# Fitting a nanobody to SdpR

Our target was SdpR, a bacterial transcriptional repressor.

Target sequence: MSYLTEFFKIVSDETRLRIVILLAQGDLYVCQISGILNLSQPKVSKHLSKLRDLNYVVDERKEKYILYSLNLKDDVIKKLVQNIAENIEHYPVLSEDRKHLADKQIHLSQCKTKLPG

Starting nanobody: QVQLVESGGGLVQPGGSLRLSCAASGSTSSNRIMGWYRQAPGKQRELVAHIFSLGGTNYADSVKGRFTISRDNAKNTVYLQMNSLKPEDTAVYYCNEGRQSILDVLAGIIDEDGSWGQGTQVTVSS

In silico complex, binder last:
């Protein structure tokens, strides 16, 4: 019971819902999430930290980037998130995020790092 | 360390079907992106399909509607069901457990940090 209400409470925030639905489509670096959502990295990182504290996401450091992945354990919550992601066209904000993911992939790949290697 | 073993390749006639399997052993996690790549003679390795932790999938345009990727987490195995096979599907198929963003995958970046299987030959010929 508390896991369901906790999840719904945490994703009642529009930004965190957008992050969860993006990560349902695949893992992303913080800089990529920031670019897709058109939000500052500090703001994105703050929301990711709240999701991580509840174990809804996990992070992995890859050199200078942090890769985030969904970590949903509950089957009902997993199916709900997947269903939203599969029906995204009904939700204009989420649809725009997916469009940015598709349109910006070359520009955001490796966060457009300018460093060699 | 993760070790990946592909199986299910072989010779098949055009229009036929094959099911590839990729069994993972060692330190693996259901949170990892699993995928299939292929490499034909004289060509670069290319993406075929990926499957993500929640079951979301991504396919190369050339295989959409014909191939289906799936995962059995209890068996640590990823499958590629290949239907309506064509001669241009002839290649060595590689399984991969990757640790990179979906944007890098879609940009065609090969996961140098991931684990790769040995490959299984698929030949589509009359």
């Amino acid at each position: 019971m508390s896991y369901l209400t906790e999840f719904f409470k945490i994703v009642s925030d529009e930004t965190r819902l957008r992050i969860v639905i993006l990560l349902a489509q695949g893992d992303l670096y913080v800089c990529q999430i920031s670019g897709i959502l058109n939000l500052s990295q500090p703001k994105v990182s703050k929301h990711l930290s709240k999701l991580r504290d509840l174990n809804y996401v996990v992070d992995e450091r890859k050199e200078k980037y942090i890769l985030y992945s969904l970590n949903l354990k509950d089957d009902v919550i997993k199916k709900l998130v997947q269903n939203i992601a599969e029906n995204i066209e009904h939700y204009p904000v989420l649809s725009e995020d997916r469009k940015h993911l598709a349109d910006k992939q070359i520009h955001l790949s490796q966060c457009k790092t300018k460093l060699p290697g | 360390q993760v070790q990946l073993v592909e199986s299910g390749g072989g010779l098949v006639q055009p229009g036929g079907s094959l099911r590839l399997s990729c069994a993972a052993s060692g330190s693996t996690s259901s949170n990892r992106i699993m995928g299939w790549y292929r490499q034909a003679p004289g060509k670069q390795r290319e993406l075929v399909a990926h499957i993500f932790s929640l079951g979301g999938t991504n396919y190369a345009d050339s295989v959409k509607g014909r191939f289906t990727i799936s995962r059995d987490n209890a068996k640590n195995t990823v499958y590629l069901q290949m239907n309506s096979l064509k001669p241009e599907d002839t290649a060595v198929y590689y399984c991969n457990e990757g640790r990179q963003s979906i944007l890098d995958v879609l940009a065609g970046i090969i996961d140098e940090d991931g684990s790769w299987g040995q490959g299984t030959q698929v030949t589509v010929s009359s």

The site ran from a helix end and loop, A24 to Y29, out to Q32, the strands around E60 and L70, and the region near L101. The nanobody approached it mainly with CDR2 and CDR3. Numbering here is sequential along each chain, with no antibody scheme.

All structures and binding outcomes came from computation, not from laboratory measurement. A script chose the mutations, and each variant was compared with the parent sequence, meaning the best design up to that point.

## CDR3 and the target's loop around D27

We began with A107T/I109V, both in CDR3, and predicted affinity decreased. Neither original residue had a steady partner. The threonine reached target K104, the valine found nothing lasting, and binder I33 settled against target G26. Those contacts did not explain the loss, and the parent stayed.

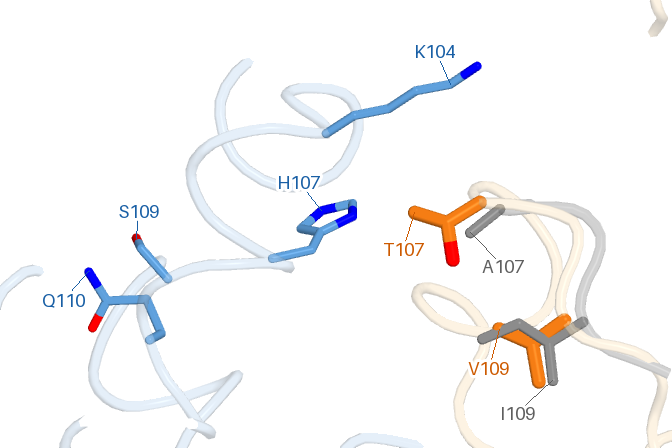
A107T/I109V near target K104 and H107, with old side chains gray, new ones orange and target residues blue. Throughout, dashed lines are the polar contacts of just the one model drawn; the text follows the consensus of the predictions, so the two can differ.

I33T/S101A was predicted to bind worse. In CDR1, threonine turned a faint contact with target D27 into a hydrogen bond. In CDR3, alanine still lay against target Y29 but lacked the hydroxyl that had bonded to target Q32. Binder D104 picked up a bond to Q32, though perhaps it was a poor substitute.

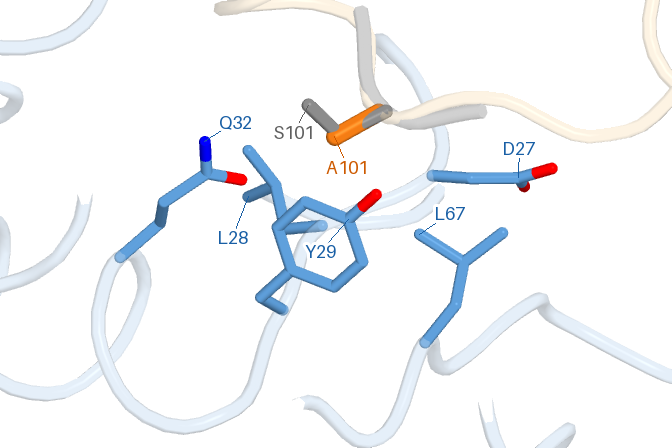
S101A beside target Y29 and Q32.

With F52Y/S101W, the modelled interaction got much weaker. The nanobody could no longer be placed reliably, so there were no new contacts to read. In the parent, CDR2's F52 rested on target Q25 and G26. Tryptophan may have been too bulky for the serine's spot by Y29, but the tyrosine could also have contributed.

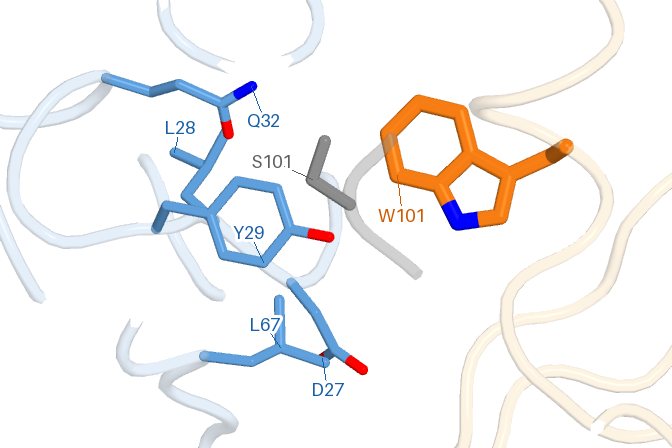
S101W near target Y29 and Q32, with the variant laid onto the earlier design's pose.

Next came I33Q/L103V, and predicted affinity increased. Glutamine's amide hydrogen-bonded to target D27, which isoleucine had only grazed. The shorter valine kept target Q32 but traded target L28 and L101 for H107. The pose shifted: binder I102 and L106 reached target L101, and binder F52 met D27, while binder L54 left target A24. The gain may have come from this reseating as a whole. This variant became the parent sequence.

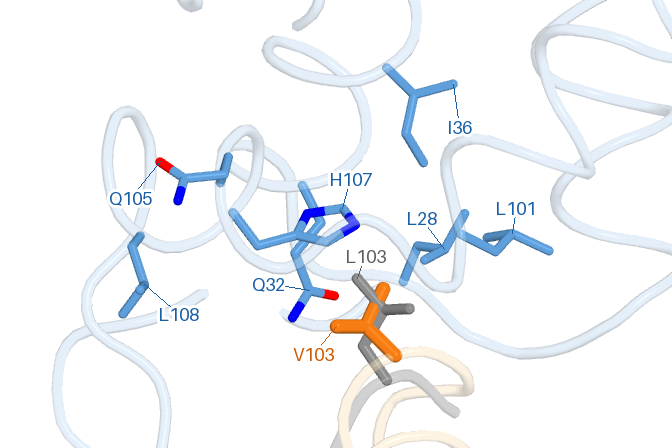
L103V among target L28, Q32, L101 and H107.

## CDR3 between the target's strands and its C-terminal region

S101Y/I109A was predicted to bind far worse, and its placement was uncertain. Again a large ring had replaced the serine beside target Y29 and Q32. But in the parent's shifted pose, binder I109 lay along target K114, L115 and P116, so trimming it may also have cost useful packing.

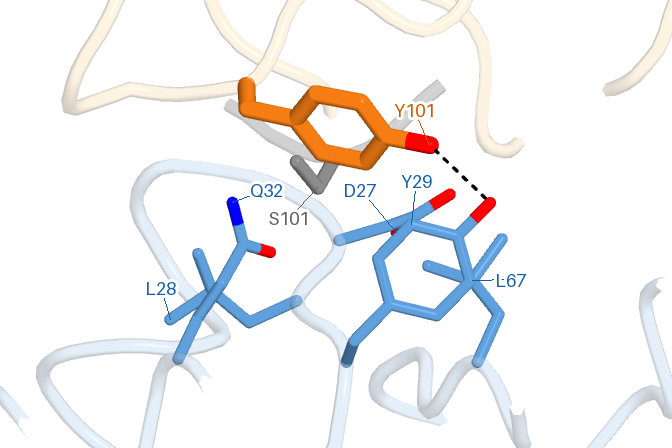
S101Y beside target Y29 and Q32.

For R99K/D104E, predicted affinity was about the same. Binder R99 had formed salt bridges with target D27 and E60, bonded to S69 and leaned on L67. Lysine kept just E60 and the backbone bond to target K62. Meanwhile the longer glutamate gained a hydrogen bond to target Y29 and a salt bridge to target K112. Gains and losses may have cancelled, and the parent was retained.

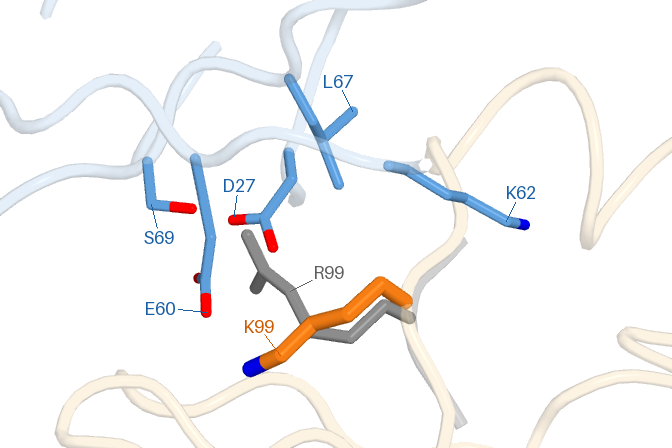
R99K with target D27, E60, K62 and S69.

S101N/G108I made the modelled interaction much weaker, leaving no trustworthy arrangement of the complex. Binder G108 had only brushed target P116. Isoleucine might have crowded that spot or restricted a bend that glycine allowed, but we could not separate this from replacing the serine at target Q32.

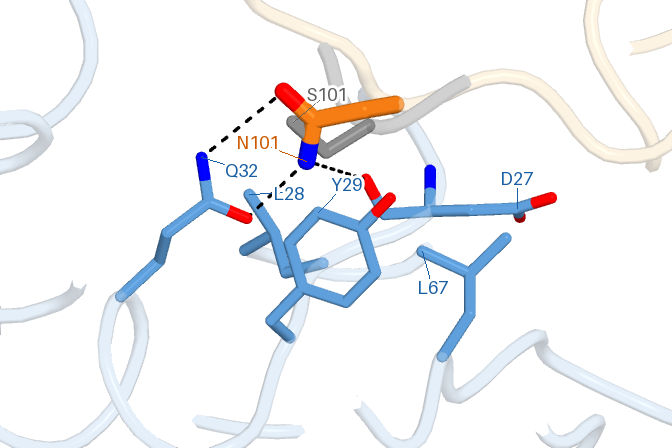
S101N near target Y29 and Q32.

Predicted affinity was also far lower for N31S/V103H. CDR1 lost only a glancing contact with target V58. Histidine bonded to target H107 and touched target K104, but gave up valine's contact with Q32, and binder L106 came away from target L101. A new hydrogen bond was apparently not worth the disturbed packing.

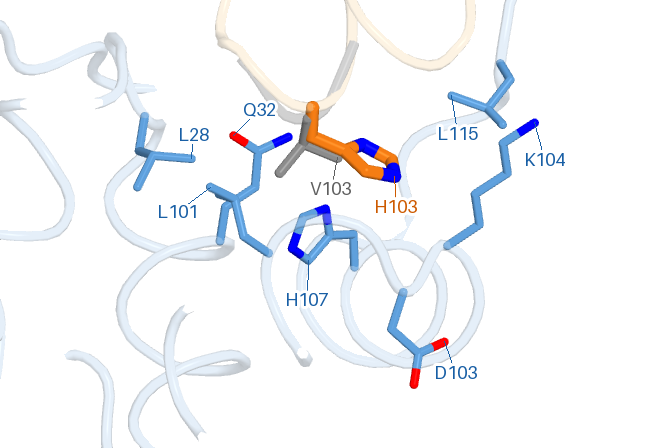
V103H among target Q32, L101, K104 and H107.

With V103P/D113P, predicted affinity decreased. Proline at 103 kept target Q32 and H107 and added L28, while proline at 113 removed a negative charge near target E63. Both sound helpful, so the contacts offered no explanation. The prolines may have constrained CDR3 unfavorably.

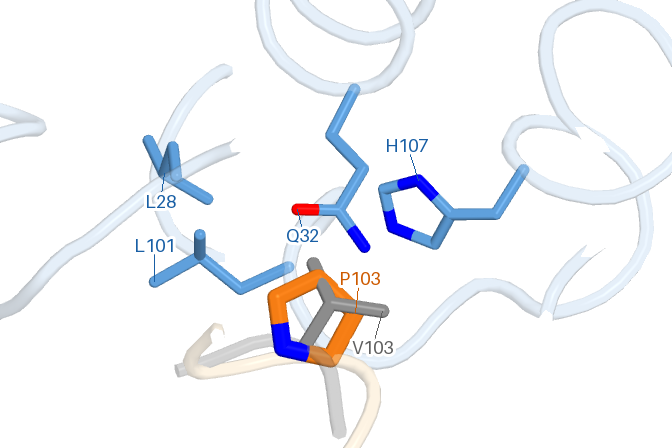
V103P beside target L28, Q32 and H107.

V103A/I109R was predicted to bind worse. Alanine still touched target Q32 and H107, though with less surface to offer. Arginine merely skimmed the target's tail around K114, where isoleucine had sat closely, and binder F52 lost target D27. Thinner nonpolar packing was a plausible cause, despite some new contacts elsewhere in CDR3.

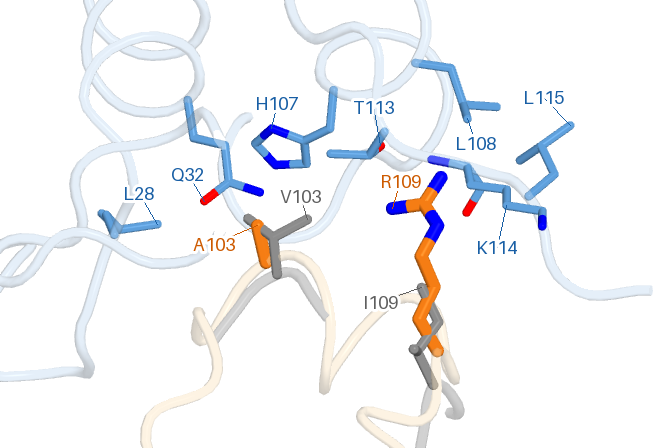
V103A/I109R with target Q32, H107, K114 and L115.

With L106I/G114A, the modelled interaction got stronger. Leucine had touched target L101; isoleucine, branched closer to the backbone, reached target A102 as well. Binder V103 also gained contact with L101, suggesting a snugger hydrophobic cluster. Position 114 had no steady partner either way, though alanine might have stiffened the loop. Both mutations were carried forward.

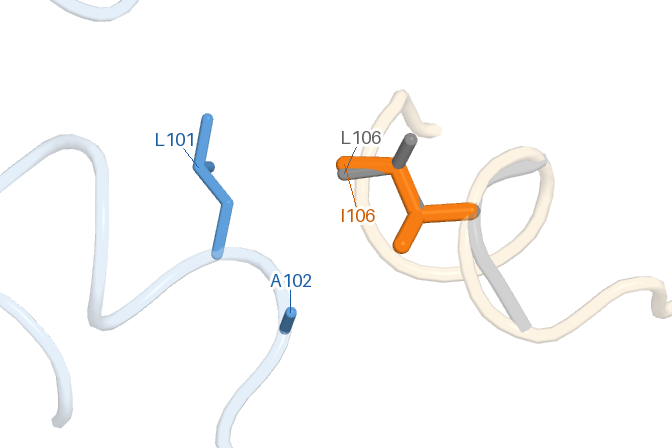
L106I against target L101 and A102.

## CDR2 and CDR3 around the target's A24 to Q32

F52M/E112R gave a lower predicted affinity. Phenylalanine had covered target G26 and D27, whereas methionine met only G26. Arginine, replacing a glutamate that hardly engaged the target, made a salt bridge with target E63. One reading is that the flat ring against the loop was worth more than the new charge pair.

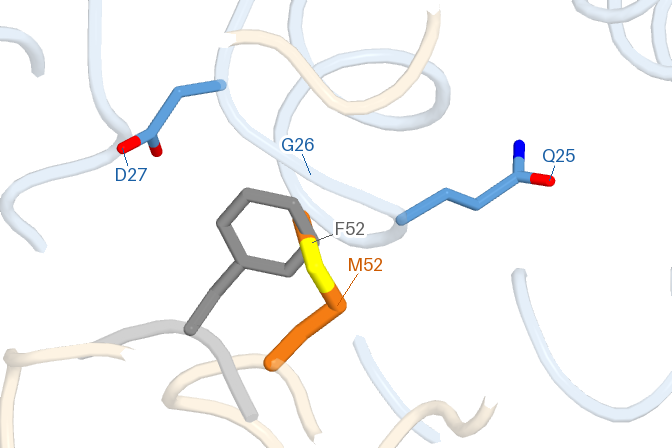
F52M over target Q25, G26 and D27.

For I102R/V103S, predicted affinity fell sharply. Binder I102 had nestled among target Q25, G26, L28 and L101, with its backbone bonded to that of D27. The nanobody now took a different pose, with arginine over by target A102, K104 and H107, and serine without a lasting partner. Making both nonpolar residues polar had probably removed a central anchor.

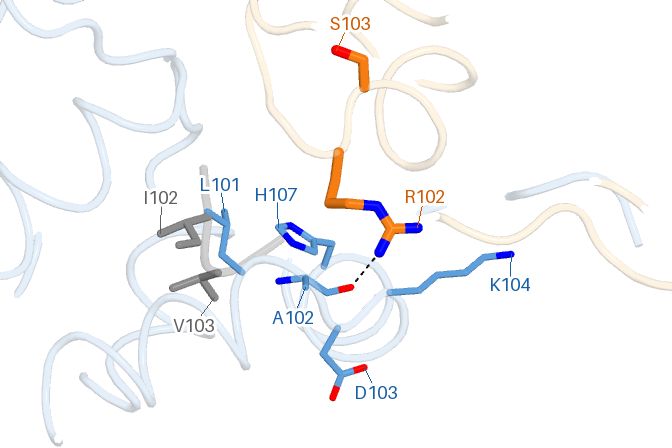
I102R/V103S near target A102, K104 and H107, with the old binder laid onto the new pose.

L54S/I110V was predicted to bind better. In CDR2, leucine had touched only target L70. Serine kept that contact, fitted against target A24 and hydrogen-bonded to its backbone. A small hydroxyl suits a helix end, where backbone carbonyls often lack partners. Position 110 had no steady contact before or after, and binder I109 lost target K114, so serine was the likelier contributor. This became the parent sequence.

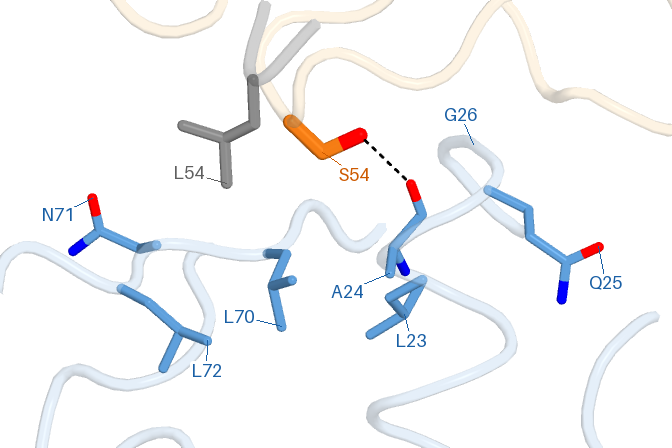
L54S beside target A24 and L70.

With R99T/V103E, the modelled interaction got much weaker. Threonine bonded to target K62 but lost arginine's salt bridges to D27 and E60, along with L67 and S69. Glutamate kept valine's neighbors and added hydrogen bonds to target Q32 and H107. Losing the positive charge probably hurt, and putting a carboxylate beside target L101 may have added to the cost.

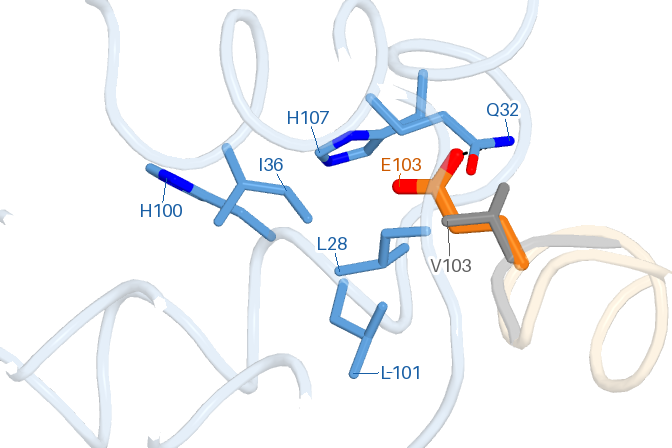
V103E among target Q32, L101 and H107.

Predicted affinity decreased for S101N/V103N. This time asparagine at 101 kept target Y29 and the bond to Q32, so that side chain could be accommodated. Asparagine at 103 bonded to the backbone of target L101 and stayed by H107, but lost valine's packing against Q32 and L101, which may account for the decline.

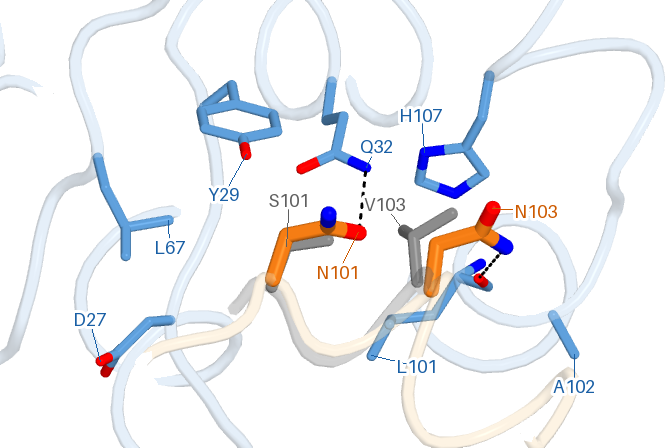
S101N/V103N with target Y29, Q32, L101 and H107.

G56I/V103L was predicted to bind far worse. Isoleucine pressed against target A24 and Q25, which glycine had scarcely met. Leucine left target H107 and spread to L28, Q105 and L108. Yet binder S54 lost its hold on A24, including the hydrogen bond, and binder I102 lost Q25. The added bulk seemed to displace well-fitted neighbors, and the parent stayed.

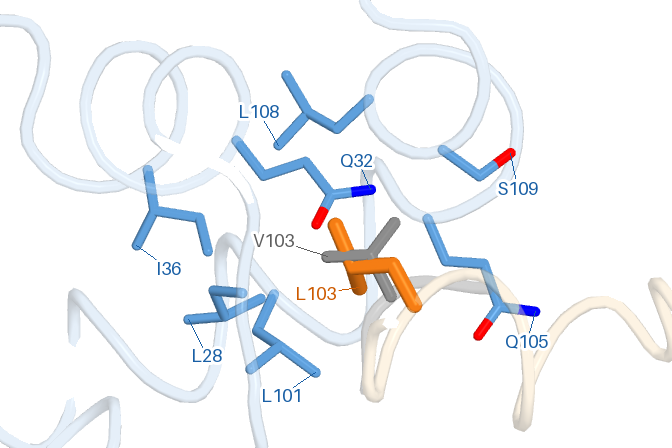
V103L among target L28, Q32, L101 and L108.

## The whole interface

The best design overall carried I33Q/L54S/L103V/L106I/I110V/G114A. Its predicted affinity was far higher than that of the start, and its interface was modelled with confidence.

Final nanobody: QVQLVESGGGLVQPGGSLRLSCAASGSTSSNRQMGWYRQAPGKQRELVAHIFSSGGTNYADSVKGRFTISRDNAKNTVYLQMNSLKPEDTAVYYCNEGRQSIVDVIAGIVDEDASWGQGTQVTVSS

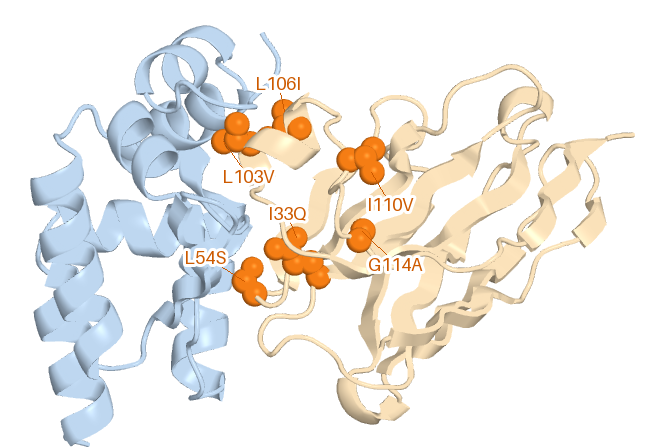
The final complex, with the target pale blue, the binder pale orange and side chains that differ from the start as orange spheres.

So what did this target want? Mutations always came in pairs, so preferences at single positions remain inferences. The predictions favored a compact nonpolar cluster at binder I102, V103 and I106, gathered around target L101, with the backbone at 102 bonded to target D27. Beside it, they favored a small serine at binder 101 for target Y29 and Q32, and a positive residue at binder 99 facing target E60. Arginine there also reached D27, although lysine was tolerated alongside D104E.

Around the edges, the predictions favored a hydrogen-bonding glutamine at binder 33 for target D27, phenylalanine at 52 over target G26, and serine at 54 for the backbone of target A24. Binder I109 rested on target P116, and binder D111 paired with target K62.

The changes to avoid, on these predictions, were large rings at binder 101, polar or charged side chains at 102 and 103, loss of the charge at 99, and possibly bulk at the glycines 56 and 108. Binder E112 and D113 remained near the like-charged target E63, but neither variant that altered them improved predicted binding. Extra contacts were a poor guide on their own, especially when they came at the expense of existing packing.